The target was a long-chain acyl-CoA thioesterase of the BFIT_BACH family from Geobacteraceae, possibly a single domain of the enzyme.

Target sequence: MNRDWTLIETLLPQDTNSAGNIFGGVLMSLMDKAAAITAWRYARCDMVTAGAEEIAFIRPVHVGEVVKVEARVVCTGRTSIDMAVMVEAEDVFTGQSYEAARGYFTMVALDKGGKPTEVPPWEPRTEEERRRCEASGERRARRRERK

Starting minibinder sequence: GKRVYPFPNMTLEIEEPGDVDAEELIEEVEEFVEEHEDEDDPEEVAKKIEKKLKKKGLNLKVKVRRMSIRFFLLPIKVVLIEYLRYLYELQKNR

Here is the predicted structure of the unmutated complex.
Amino acid sequence: MNRDWTLIETLLPQDTNSAGNIFGGVLMSLMDKAAAITAWRYARCDMVTAGAEEIAFIRPVHVGEVVKVEARVVCTGRTSIDMAVMVEAEDVFTGQSYEAARGYFTMVALDKGGKPTEVPPWEPRTEEERRRCEASGERRARRRERK
Amino acid sequence: GKRVYPFPNMTLEIEEPGDVDAEELIEEVEEFVEEHEDEDDPEEVAKKIEKKLKKKGLNLKVKVRRMSIRFFLLPIKVVLIEYLRYLYELQKNR
Repeated sequence: MNRDWTLIETLLPQDTNSAGNIFGGVLMSLMDKAAAITAWRYARCDMVTAGAEEIAFIRPVHVGEVVKVEARVVCTGRTSIDMAVMVEAEDVFTGQSYEAARGYFTMVALDKGGKPTEVPPWEPRTEEERRRCEASGERRARRRERK
Repeated sequence: GKRVYPFPNMTLEIEEPGDVDAEELIEEVEEFVEEHEDEDDPEEVAKKIEKKLKKKGLNLKVKVRRMSIRFFLLPIKVVLIEYLRYLYELQKNR
């Protein structure tokens, strides 16, 4: 079962502020796209983003750098898929890279009628995966309480 | 020019404005997001924010393709607030 996906992009000068730093909104759109593709490949059905938590823009990304956006399944609910998304920026000439942004995205699977439908259950394979899955459930619970 | 933010389930387009009050617009966006967090219709909310901002000189176009009601306003807030802060800094330094 497909559990991750990496989106690789180069960024344009129009995506930057006057200092040459890429807007966080551009990075967020790429993160959402990577999450959507990962969820689609995992469950093979239509998807919508139900929420995003703990989005952090850690370091600036500059025009000319390659952006790698990795989305990885962390856990599933009955109709939802929780993903960790990380953005890495890389200097193509030196190969040096750094974490530029990260966040958690919750995707909800939809049937043809636009209603939530079940997803294949994700099972942790390691203790670390189990802890991450438990943490994602707590994030979902906190999001629902804010409503 | 314009800036385009292509999210999977919507597209945000911002045309570069003339002179606008960036600080006022930031407040307007923050208030709008708070007032509409519980709305059920993303297309109607999109029309409302487009109209509200156009009255203040900012042309935003929101094309909604397929949206969760719970993940609609966050991308709009992030994109708009960041862009407006950028405009404020340009205006202050000129």

All structures and binding effects described here were computed rather than measured, and should be read as predictions.

The first mutant changed Y to F at position 86 of the binder. With this change in place, the binder was predicted to bind more loosely than the starting design. Y86, on the binder's third helix, had rested against the target's loop residues N17, S18 and F23. Phenylalanine kept the ring but lacked the hydroxyl, which may have suited the polar N17 and S18. No hydrogen bond had been evident, however, and the mutant could not be placed reliably on the target, so this explanation remained tentative.

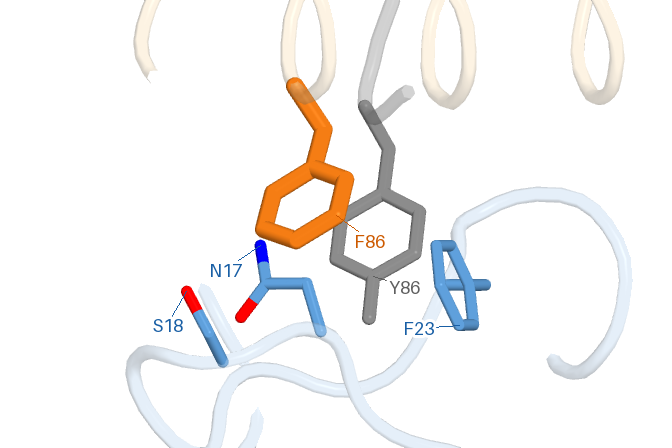
Y to F at binder position 86 beside target residues N17, S18 and F23, with the old side chain in gray, the new one in orange and the target's residues in blue. Only one of the repeated predictions is pictured each time, with dashes for its possible hydrogen bonds; the text follows the consensus of the predictions, so the two can differ.

The next mutant combined F to E at position 71 with L to F at position 90. Compared with the starting design, predicted binding was far weaker, and no dependable complex emerged. Both positions lay on the third helix, but whereas L90 only grazed the target's S18, F71 had lain against M28, D32, T49, G51, A52 and F105. A carboxylate in this largely nonpolar site, close to the acidic D32, was the likelier cause, although the two changes were not separated.

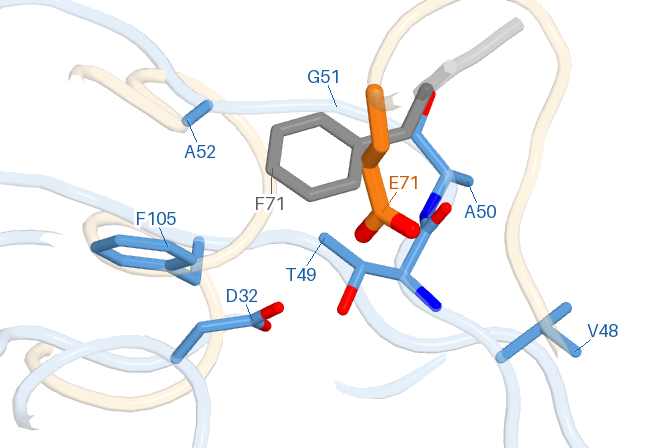
F to E at binder position 71, overlaid on the earlier design's pose, with target residues D32, V48, T49, A50, G51, A52 and F105.

Three changes were then made together: F to Y at position 7, E to R at position 37 and L to M at position 74. The model indicated a greatly weakened interface, with no settled binding arrangement. The binder's loop residue F7 had contacted M28, S29 and D32 on a target helix, and L74 had also leaned on M28, while E37 had no lasting contact. An added hydroxyl or a more flexible side chain might have disturbed the fit around M28, but no single change could be blamed.

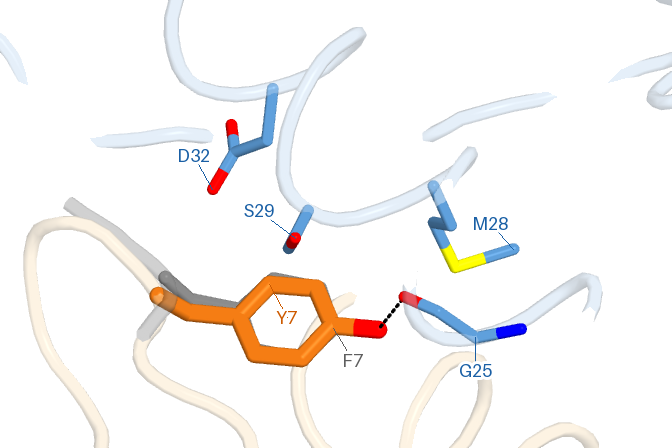
F to Y at binder position 7, with target residues G25, M28, S29 and D32.

Following a change of E to L at position 82, predicted binding was sharply reduced. From the third helix, E82 had packed against the target's F23 and G24 and formed hydrogen bonds to the backbone of G24 and G25. Leucine could not accept such bonds and would probably have left those backbone groups without a partner. The position of this mutant on the target was uncertain.

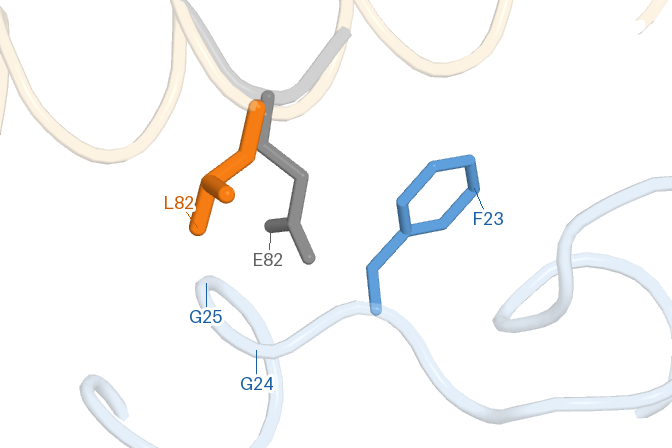
E to L at binder position 82, overlaid on the earlier design's pose, with target residues F23, G24 and G25.

According to the model, E to Q at position 82 probably impaired recognition of the target as well, though less severely than leucine. Its binding geometry was again unresolved. Glutamine preserved the length of glutamate and some of its hydrogen-bonding ability, but not its charge. The comparison suggested that the backbone NH groups of the target's G24 and G25 were better served by a carboxylate than by a neutral amide.

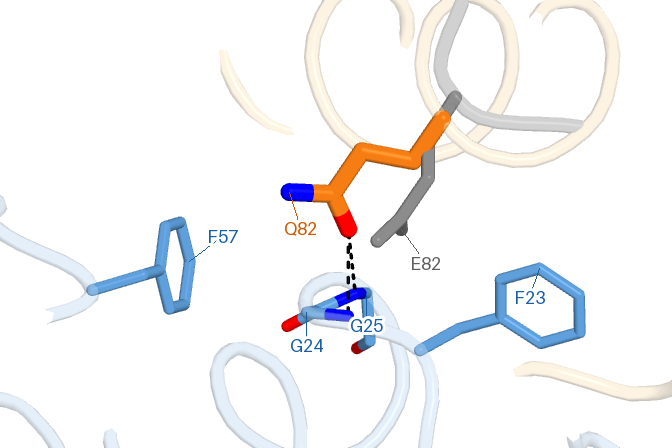
E to Q at binder position 82, with target residues F23, G24, G25 and F57.

After a change of R to D at position 70, the binder was expected to hold the target more tightly than the starting design did. R70, on the third helix, had touched the target's K147 and brought a positive charge close to R143. Aspartate removed this likely repulsion and formed a salt bridge with K147, consistent with a preference for negative charge opposite this basic patch. The mutant became the best design so far, and D70 was carried forward.

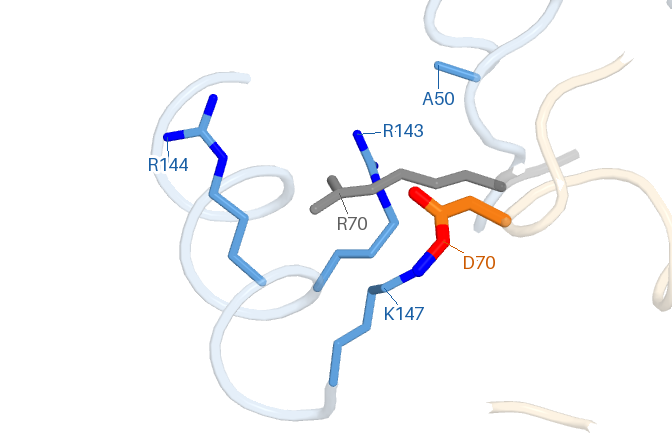
R to D at binder position 70, with target residues A50, R143, R144 and K147.

Once F was changed to N at position 71, the modelled binder bound much more loosely than the best design so far. Asparagine was too small and polar to reproduce the ring's packing against the target's T49, G51, A52 and F105, and no reliable pose was found. Because this change stood alone and added no charge, it suggested that losing the large hydrophobic side chain was damaging in itself.

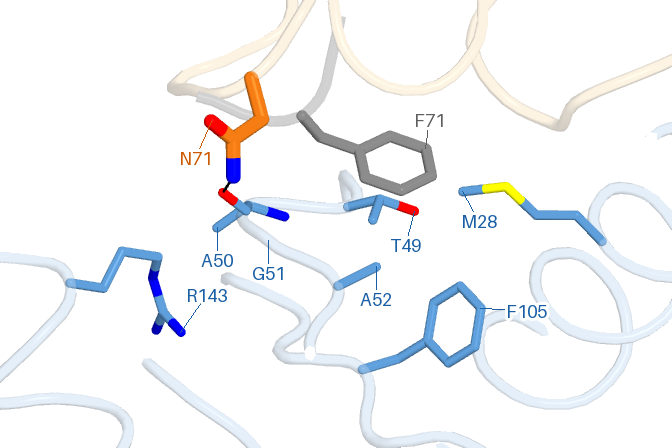
F to N at binder position 71, with target residues M28, T49, A50, G51, A52, F105 and R143.

When Y to K at position 86 was set against the best design so far, the prediction went heavily against the mutant. Lysine replaced the flat ring that had met the target's N17, S18 and F23 with a flexible, charged chain, and the complex was left poorly defined. Together with the milder loss for phenylalanine, this implied that the ring and the hydroxyl both contributed.

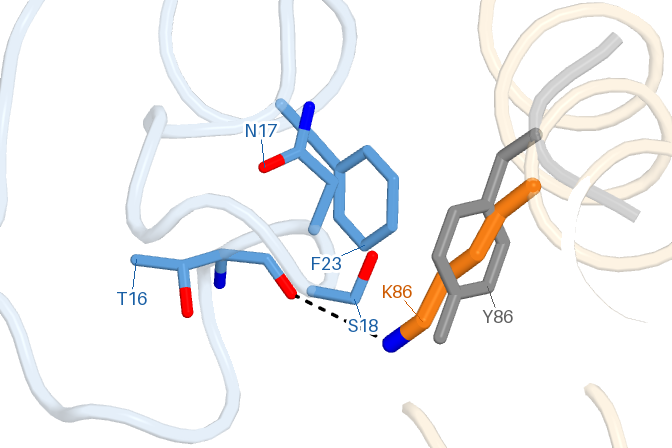
Y to K at binder position 86, with target residues T16, N17, S18 and F23.

A further mutant carried P to N at position 6, P to A at position 8 and P to V at position 17. In the model, these changes strengthened the interface. The loop residue P8 had packed against the target's D32, K33 and A36; A8 retained the K33 contact and made a backbone hydrogen bond to D32, plausibly because alanine has the NH group that proline lacks. N6, on the first strand, only brushed S29 and K33, much as P6 had brushed S29, and position 17 stayed out of steady contact.

Elsewhere, the binder's S68 gained packing and a hydrogen bond to the backbone of the target's A50, while D70 lost its packing on K147 but kept the salt bridge. The gain could not be assigned to any one change, and all three were carried forward.

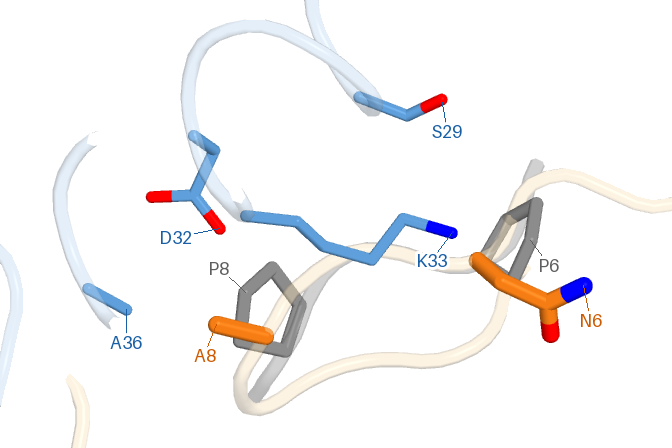
P to A at binder position 8 and P to N at position 6, with target residues S29, D32, K33 and A36.

Following R to L at position 65 together with E to Y at position 82, computed binding fell steeply, and the binder had no well-defined placement. The loop residue R65 had formed a salt bridge with the target's D46, which leucine could not sustain. Tyrosine, meanwhile, put a bulky ring where the carboxylate had met the backbone of G24 and G25. Either loss could have contributed, so the importance of R65 alone remained open.

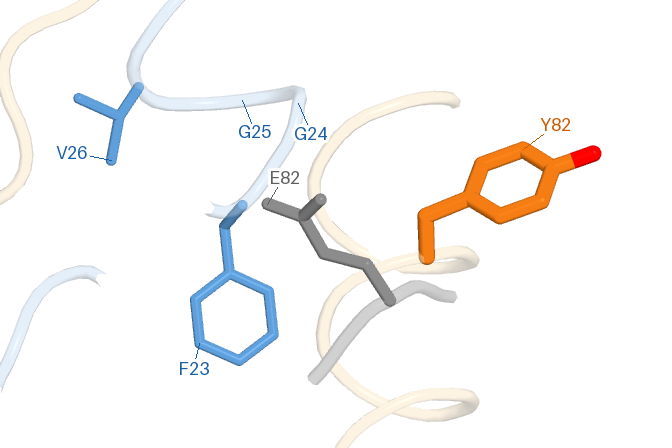
E to Y at binder position 82, overlaid on the earlier design's pose, with target residues F23, G24, G25 and V26.

Another mutant brought together F to R at position 7, N to I at position 9 and F to M at position 71. The model suggested that recognition of the target was severely impaired, and gave no trustworthy pose. Two aromatic rings were removed at once, one from beside the target's M28, S29 and D32 and one from the site around G51 and F105. Isoleucine also lacked the amide with which N9 had hydrogen-bonded to the backbone of M47. The individual costs could not be distinguished.

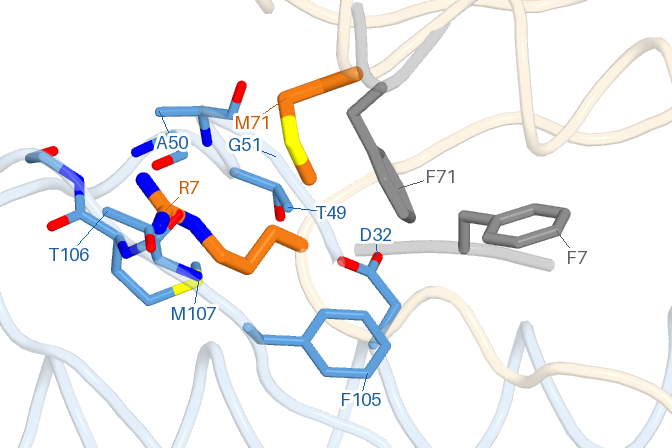
F to M at binder position 71 and F to R at position 7, overlaid on the earlier design's pose, with target residues D32, V48, T49, A50, G51, F105, T106, M107 and V108.

After V was changed to F at position 78, the binder was predicted to grip the target more tightly than the best design so far. On the third helix, V78 had reached only the target's M28, whereas F78 extended across G24, G25, M28 and F57. The two glycines, having no side chains, probably left room for a ring to lie close to the backbone. Although the binder's P75 lost its packing on M28, the overall gain held and F78 was retained.

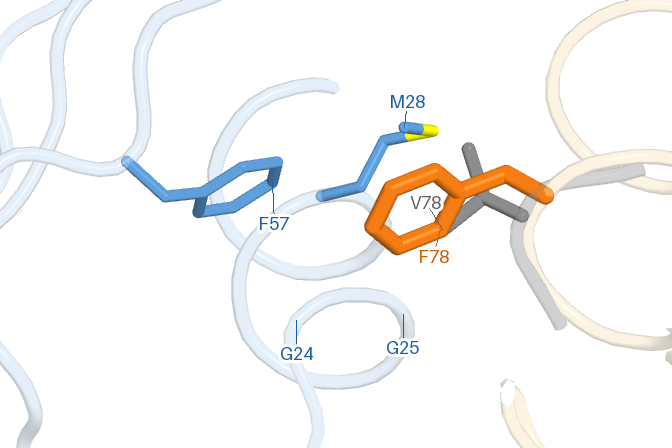
V to F at binder position 78, with target residues G24, G25, M28 and F57.

With F to M at position 78 and Y to T at position 86, the binder was computed to bind more loosely than the best design so far. M78 still met the target's M28 and F57 but no longer covered the glycines. T86 barely reached F23, where tyrosine had packed on both N17 and F23. The binder's F71 and L74 gained contact with M28, while its R3 lost a hydrogen bond to the backbone of Q14. Reduced coverage by the two smaller side chains was a plausible cause, although their shares were unknown.

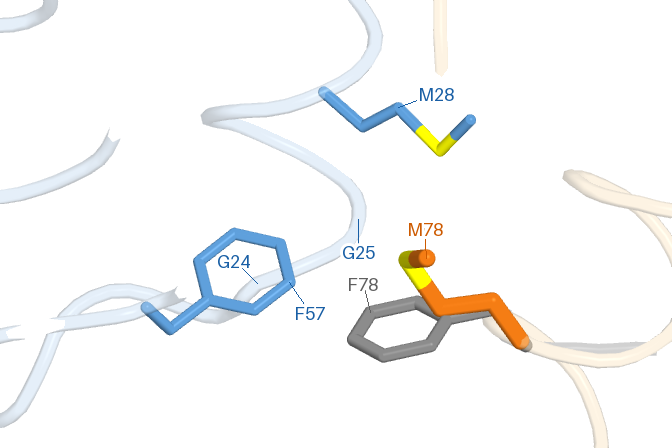
F to M at binder position 78, with target residues G24, G25, M28 and F57.

In a comparison of P to V at position 75 plus R to Q at position 94 with the best design so far, predicted binding favored the mutant. Direct contacts did not explain this: V75, like the proline, only skimmed the target's M28, and neither residue at position 94 engaged the target steadily. However, the binder's S68 gained a backbone-to-backbone hydrogen bond with T49, and L74 packed on M28. Removing a proline from the third helix may have let neighboring residues settle, but this was not tested alone. Both changes were kept.

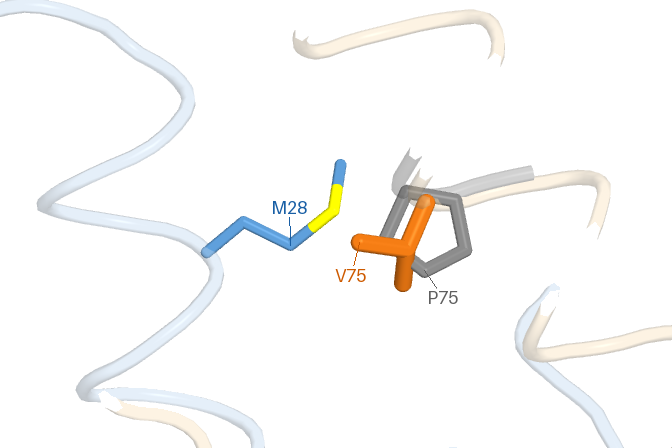
P to V at binder position 75, with target residue M28.

The next mutant combined N to S at position 9, I to V at position 69 and E to H at position 82. The modelled interface was greatly weakened. H82 made no stable contact, forfeiting the glutamate's packing and its hydrogen bonds to the target's G24 and G25. S9 kept only a faint contact with D32, where N9 had also grazed M47, and position 69 remained disengaged. The binder's L74 lost contact with M28 and Y86 with S18, while V75 gained packing on M28 and R66 a backbone hydrogen bond with T49. Given the earlier single changes at position 82, loss of the glutamate was the most likely cause.

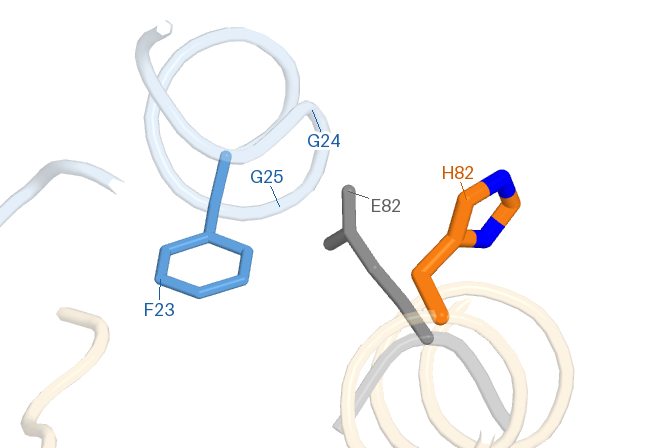
E to H at binder position 82, with target residues F23, G24 and G25.

The best design overall therefore carried N6, A8, V17, D70, V75, F78 and Q94. It was predicted to bind far better than the starting design, and its interface was modelled with confidence.

Final sequence: GKRVYNFANMTLEIEEVGDVDAEELIEEVEEFVEEHEDEDDPEEVAKKIEKKLKKKGLNLKVKVRRMSIDFFLLVIKFVLIEYLRYLYELQKNQ

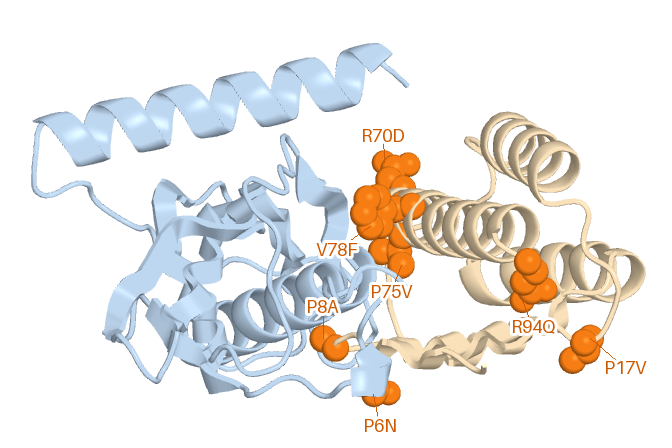
The whole final complex, with the target in pale blue, the binder in pale orange and the side chains that differ from the start as orange spheres.

Taken together, the predictions favored a binder whose third helix presented large aromatic side chains and two well-placed acids. These were phenylalanine at position 71 against the target's G51, A52 and F105, phenylalanine at 78 over G24, G25, M28 and F57, tyrosine at 86 against N17, S18 and F23, glutamate at 82 for the backbone of G24 and G25, and aspartate at 70 opposite K147.

The supporting contacts were not tested in isolation. The binder's Y5 packed on the target's G25 and V26, F7 and L74 packed on M28, and R3, R65 and R66 paired with the acidic D15 and D46. A8 hydrogen-bonded to D32 through its backbone, and S68 bonded to the backbone of T49 and A50. The predictions argued against replacing E82, even with glutamine, against small or polar residues at 71, against giving up the tyrosine at 86, and against positive charge at 70. Replacing the prolines at 6, 8, 17 and 75 accompanied predicted gains, but only in combined changes.